The target is chorismate lyase from Acidithiobacillaceae.

Target sequence: MRSRLQPRRYGPRGLWPWLALPASLTAALRRAYGSDPHWPRAQLLASGRSRPSPAEARWLGLGRRSAVFWREVLLHGPDPRHPAIRARTCFALNAIGRGLRPLTRHGSRPIGNTLFRHRRLRRGPLHIHCTPAWGQNRRWWRHSLLWRGNTRVLVIEHFLPDLPTWRGRGKN

Starting minibinder sequence: SDEEDFRALLDAFLIVYDAFGDVDPEELAQEFFEEAEELGISPSFEEIIEEYAGESDEPLRPFLDALRARRRRQ

Predicted complex (target, then binder):
Amino acid sequence: MRSRLQPRRYGPRGLWPWLALPASLTAALRRAYGSDPHWPRAQLLASGRSRPSPAEARWLGLGRRSAVFWREVLLHGPDPRHPAIRARTCFALNAIGRGLRPLTRHGSRPIGNTLFRHRRLRRGPLHIHCTPAWGQNRRWWRHSLLWRGNTRVLVIEHFLPDLPTWRGRGKN
Amino acid sequence: SDEEDFRALLDAFLIVYDAFGDVDPEELAQEFFEEAEELGISPSFEEIIEEYAGESDEPLRPFLDALRARRRRQ
Repeated sequence: MRSRLQPRRYGPRGLWPWLALPASLTAALRRAYGSDPHWPRAQLLASGRSRPSPAEARWLGLGRRSAVFWREVLLHGPDPRHPAIRARTCFALNAIGRGLRPLTRHGSRPIGNTLFRHRRLRRGPLHIHCTPAWGQNRRWWRHSLLWRGNTRVLVIEHFLPDLPTWRGRGKN
Repeated sequence: SDEEDFRALLDAFLIVYDAFGDVDPEELAQEFFEEAEELGISPSFEEIIEEYAGESDEPLRPFLDALRARRRRQ
């Protein structure tokens, strides 16, 4: 069936399947790298504590004095000099003990038994962005919130020039 | 409480592990205990780690096992 998606509205035709994938990018990357179970790999670039950016604070529902733990990785295939994605996760440290709750108790309705919520990842909506770059390249990226139980983590994924050709979603 | 804090931190790190699928579980486990220590959260909640490990999905097992192994070295 013809897709109702609009690739040109959300970026170059080859990039749209990546931008709009409502799932982890790992299985699609593994397929794009030839379905070799060794790839992709996540290389840790850095991690630390900081204040959130204004956007991060807004997306996580944090106040001005919040602290976040952040972690940045490169997702790459067999040649680490050609990474596909630079990804950042962050979550509020001041939520530990007092502050981290669902944005509302009604923000995501439970599907089933509360006990099983701790083992189930829930994904919020994807938000796709394009940042103009000097010269010829636009930089495309997306963000979403992920939950387990009452804990949420912001995930930000920047699609790099060496992103491999889309070959399907893959299997987890 | 300290238990609620431990669970919240563990859930956050489980989200990180799950989000990318190929995060090094030993490296992430080290980061978890370093953050717990920095936050003043007692590392003595091994029964919570066992709870998560006993009822978790197979994909999370390598990270949970790494947490269990590092607990024994503490």

All structures and binding effects described here are computational predictions, and none is measured experimentally.

## Step 1: Along the first helix

Q: What does D5M/V16L do for the starting binder?

A: Predicted affinity is about the same, so the start remains the running best. Binder Met5 rests against target Ile96 and Gly97, which Asp5 only grazes, and binder Leu16 sits more firmly on target Thr89 than Val16 does. The closer contact brings no evident benefit.

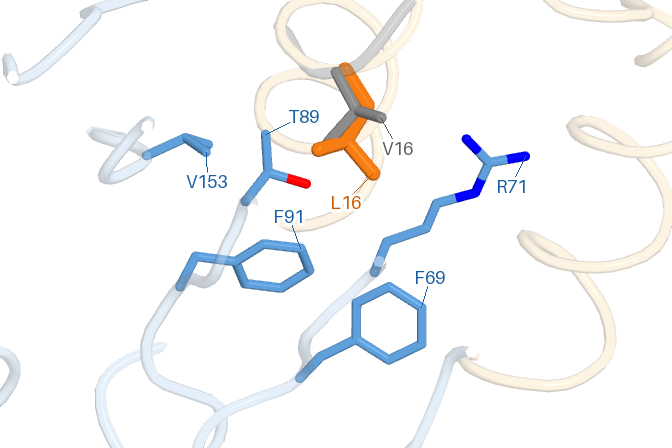
V16L, with the old side chain gray, the new one orange, and target Phe69, Arg71, Thr89, Phe91 and Val153 blue. These views use one predicted model apiece and draw its polar contacts as dashes; a bond that most other predictions lack is treated as absent in the text.

## Step 2: Methionine and tyrosine

Q: How does I15M/E31Y compare with the running best?

A: It scores far below and is set aside. Binder Ile15 normally nestles among target Leu121, Leu146, Trp147, Arg148, Thr151 and Val153, while binder Glu31 forms a salt bridge with target Arg71. The variant cannot be placed reliably, so disruption at either site could be responsible.

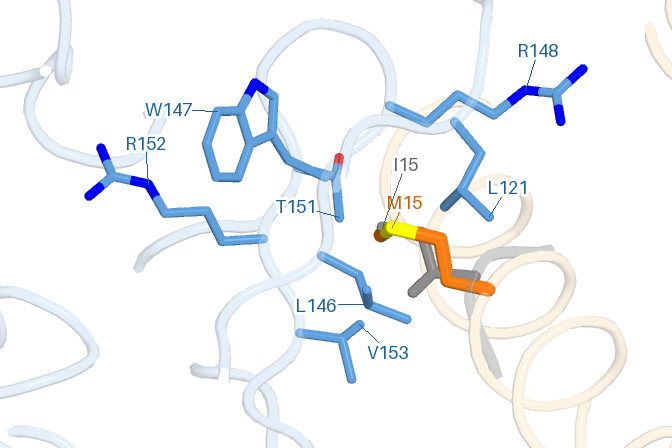
I15M among target Leu121, Leu146, Trp147 and Val153.

## Step 3: Replacing glutamates

Q: What follows from E38S/E55V?

A: The pair is expected to make little difference and is not kept. Binder Ser38 hydrogen-bonds to target Arg49, where Glu38 simply leans against it. In the third helix, binder position 55 trades a glancing contact with target Arg119 for equally faint ones with Leu115 and Phe116. Neither glutamate appears essential.

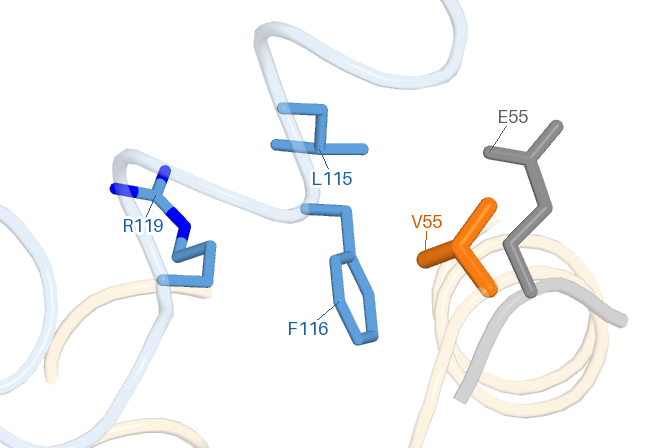
E55V near target Leu115, Phe116 and Arg119.

## Step 4: A ring and a charge reversal

Q: Is I15Y/E55K expected to help or hurt?

A: It is expected to hurt greatly, and the running best stands. No dependable bound structure emerges. Since binder Glu55 hardly reaches target Arg119 while binder Ile15 is closely surrounded, a plausible inference is that tyrosine's broad ring and polar tip fit poorly where isoleucine sits.

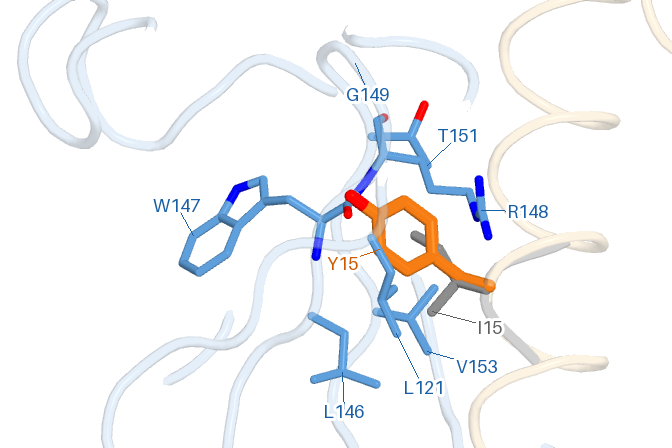
I15Y laid onto the earlier design's pose, beside target Leu121, Leu146, Trp147 and Arg148.

## Step 5: The first and third helices

Q: Where does A12L/Y52E land?

A: It is far inferior by the score and is dropped. Binder Ala12 touches target Phe91, and Leu12 also reaches Phe69 and Val153. Binder Glu52 forms salt bridges with target Arg119 and Arg148, replacing a marginal tyrosine contact.

However, binder Ala8 loses its backbone hydrogen bond to target Thr151, and binder Leu9 leaves target Phe91 and Ile96. The new contacts may come at the cost of how the first helix sits.

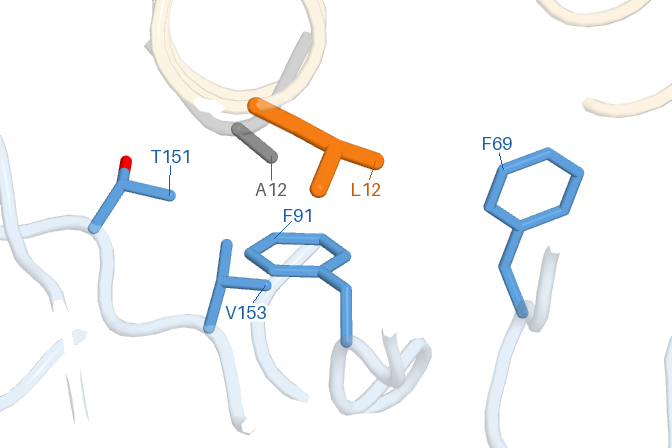
A12L with target Phe69, Phe91, Thr151 and Val153.

## Step 6: Replacing aspartates

Q: What is the effect of D18A/D22Q?

A: Predicted affinity is higher, and this becomes the running best. Binder Ala18 gives up Asp18's salt bridge to target Arg148, but binder Asp11 now pairs with that arginine. In the binder's loop, Gln22 hydrogen-bonds to the backbone of target Pro37, whereas Asp22 only skims target Pro40, Arg41 and Ala42. Either mutation, or both, could account for the gain.

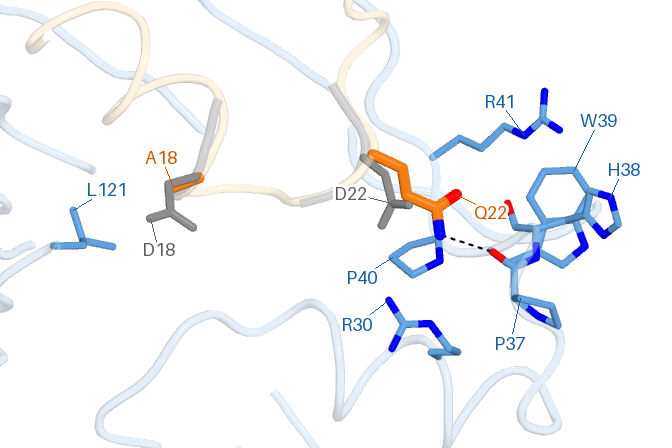
D18A/D22Q with target Arg30, Pro37, Pro40, Arg41 and Leu121.

## Step 7: Valine and tryptophan

Q: How does the binder fare with A12V/E51W?

A: It scores far below the running best and is discarded. Its placement is too uncertain to read contacts from. Beforehand, binder Ala12 lies against target Phe91 and binder Glu51 has no lasting target contact. A branched valine might sit awkwardly in the first helix, though an effect of the tryptophan cannot be excluded.

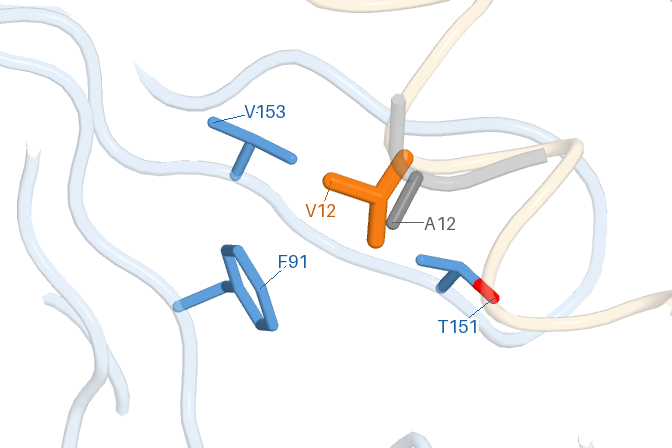
A12V beside target Phe91, Thr151 and Val153.

## Step 8: An amide and a shorter acid

Q: What happens with L9Q/E38D?

A: Predicted affinity is much lower, so neither mutation goes forward. In the running best, binder Leu9 meets target Phe91 and binder Glu38 meets target Arg49; the variant has no trustworthy bound position. Serine is tolerated at position 38 in step 3, so suspicion falls more on putting polar glutamine against an aromatic surface.

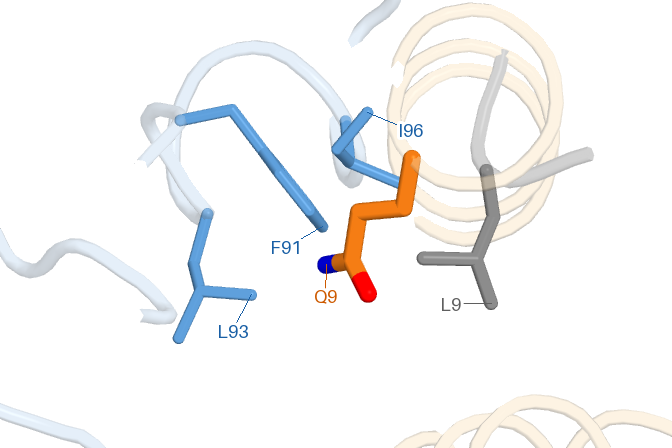
L9Q laid onto the earlier design's pose, with target Phe91, Leu93 and Ile96.

## Step 9: Helix and loop

Q: Does A8D/Q22V score above or below the running best?

A: It scores above and takes over as the running best. Binder Asp8 keeps alanine's contact with target Ile96, adds a salt bridge to Arg101 and makes a backbone hydrogen bond to Thr151. Binder Val22 exchanges glutamine's hydrogen bond for packing against target Arg41, and binder Val23 settles onto target Ala42. Charge pairing and a snugger loop may both contribute.

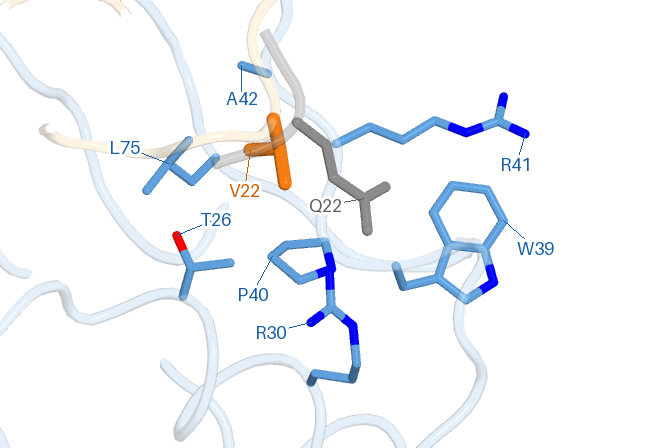
Q22V near target Trp39, Pro40, Arg41 and Ala42.

## Step 10: Moving a charge

Q: What does A12E/E35L change?

A: By the score, very little, and the running best stays. Binder Glu12 keeps the contact with target Phe91, reaches Val153 and hydrogen-bonds to Thr151, so size alone does not seem to bar a residue here. Binder Leu35 lies against target Phe69 and Leu93 but lacks Glu35's salt bridge to target Arg49. Binder Glu38 takes up that bridge, perhaps compensating.

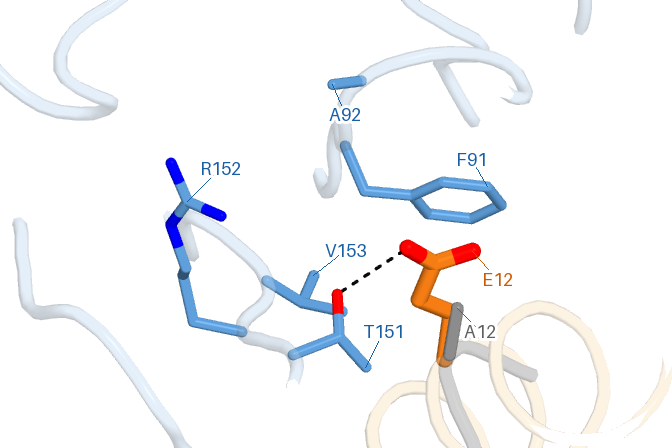
A12E with target Phe91, Thr151 and Val153.

## Step 11: Smaller side chains

Q: How does E4G/E35D turn out?

A: It is inferior by the score and is not adopted. Binder Gly4 loses glutamate's faint contacts with target Arg101 and Arg109. Binder Asp35 still touches target Phe69, but the bridge to target Arg49 again passes to binder Glu38.

That handover is tolerated in step 10, so the cost may lie elsewhere. Binder Phe13 and Val16 lose contact with target Phe69 and Phe91, respectively, and both new residues generally favor helices less than glutamate does.

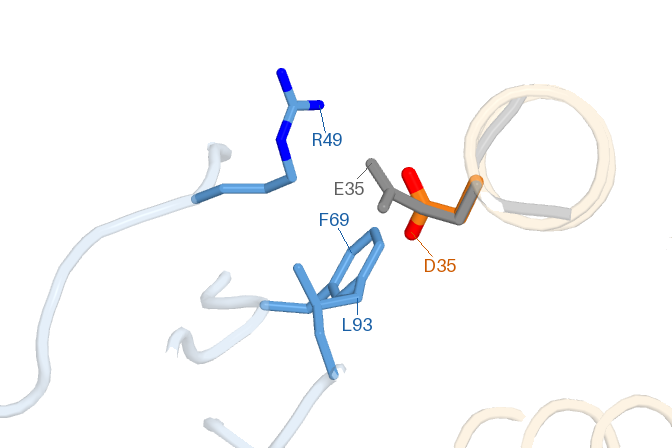
E35D beside target Arg49, Phe69 and Leu93.

## Step 12: Isoleucine and asparagine

Q: What should we expect from A12I/V22N?

A: The pair is expected to hurt badly, leaving the running best in place. Binder Ile12 extends beyond target Phe91 to Ile96, Thr151 and Val153, while binder Asp8 loses its backbone hydrogen bond and binder Phe13 leaves target Phe69. This resembles the disturbance in step 5. Binder Asn22 also gives up valine's contact with target Arg41, so the blame cannot be assigned to one position.

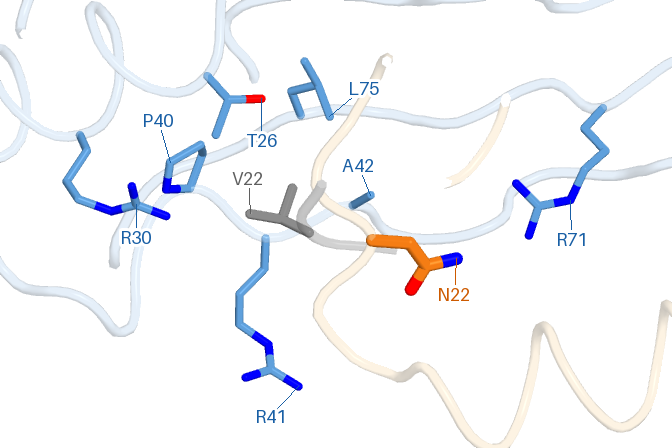
V22N near target Pro40, Arg41 and Ala42.

## Step 13: Along the second helix

Q: Where does E31Q/E38F rank?

A: It scores about level with the running best and is not retained. Binder Gln31 replaces the salt bridge to target Arg71 with hydrogen bonds to Arg71 and Ser47, and also touches target Phe69. Binder Phe38 rests on target Arg49, as Glu38 does. Neutral hydrogen bonding can apparently stand in for charge at position 31.

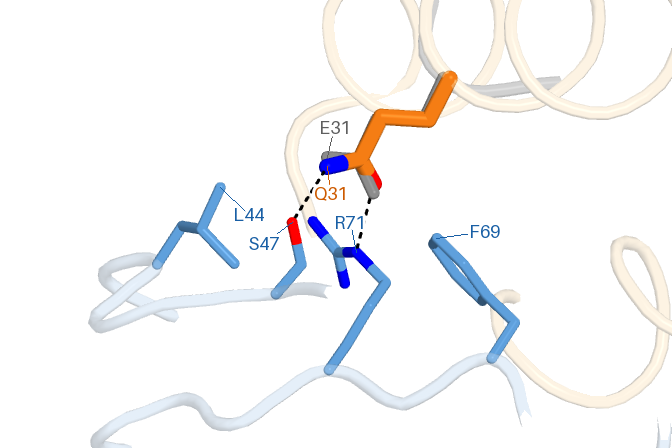
E31Q with target Leu44, Ser47, Phe69 and Arg71.

## Step 14: A longer acid and a loop tyrosine

Q: What comes of D11E/D57Y?

A: Predicted affinity is lower, and the pair is left behind. Binder Glu11 preserves the salt bridge to target Arg148, and binder Tyr57 just brushes target Asn113 and Leu115, where Asp57 has no stable contact. Meanwhile, binder Asp8 loses its links to target Arg101 and Thr151, and binder Leu14 leaves target Arg148. These indirect losses may outweigh the packing gained elsewhere.

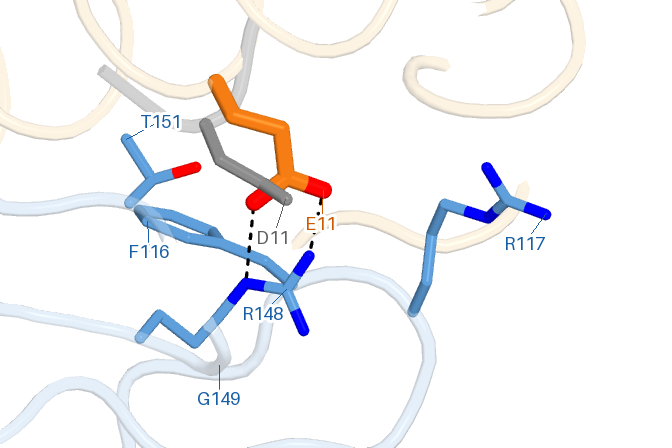
D11E beside target Phe116, Arg117, Arg148 and Thr151.

## Step 15: Polar neighbors

Q: How does I15N/V16S compare?

A: It is far inferior by the score and is rejected. Binder Ile15 and Val16 engage the patch around target Leu146 and Phe91, but the variant is modelled in a different pose. There, binder Asn15 touches target Trp141, and binder Ser16 hydrogen-bonds to target Thr131 and the backbone of Pro132. Losing these hydrophobic side chains probably removes an anchor for the original arrangement.

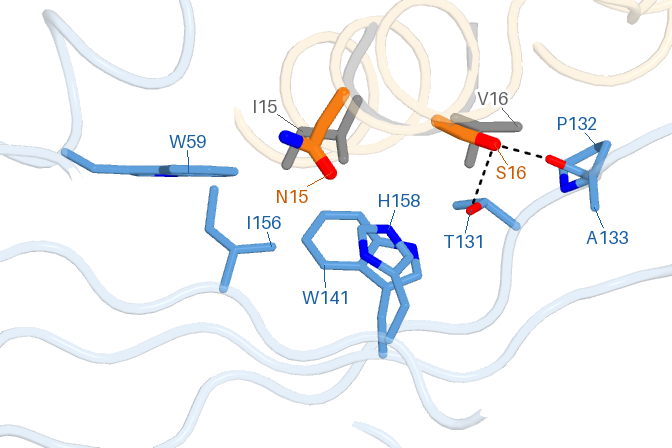
I15N/V16S with the old and new binders overlaid, near target Thr131, Pro132 and Trp141.

## The overall best

The best design carries A8D/D18A/D22V, accumulated in steps 6 and 9. Its predicted affinity is far higher than that of the start, and its interface is modelled with confidence.

Final sequence: SDEEDFRDLLDAFLIVYAAFGVVDPEELAQEFFEEAEELGISPSFEEIIEEYAGESDEPLRPFLDALRARRRRQ

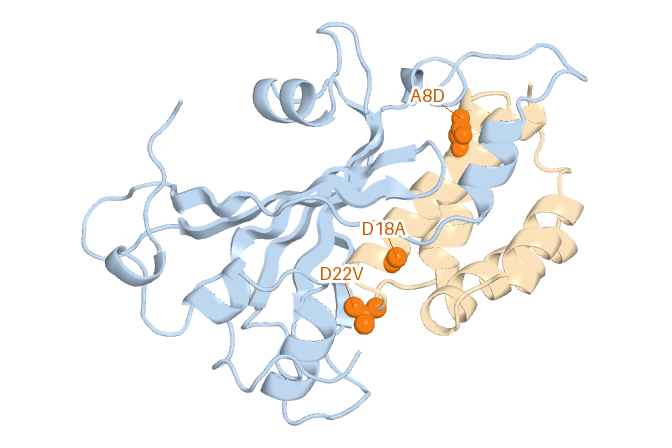
The whole final complex, with the target pale blue, the binder pale orange and the side chains of A8D/D18A/D22V as orange spheres.

## What this target wants

The predictions favor a hydrophobic face on the binder's first helix. Binder Leu9, Ala12, Phe13 and Val16 gather around target Phe91, and binder Ile15 fills the site lined by target Leu121, Leu146 and Val153. Binder Phe20, never varied, covers target Val73, Leu75 and their neighbors.

Around that face, binder acids meet target arginines: Asp8 with Arg101, Asp11 with Arg148, Glu27 and Glu31 with Arg71, and Glu35 with Arg49. Charge appears negotiable at binder positions 31, 35 and 38, and the favored design has alanine at 18 and valine at 22 in place of acids.

Because the mutations come in pairs, the cautions are inferences. The predictions favor keeping binder Ile15 over methionine, tyrosine or asparagine, keeping positions 9 and 16 nonpolar, and preserving the lengths of the acids at 11 and 35. At position 12, they favor alanine and tolerate glutamate, while valine, leucine and isoleucine are best avoided.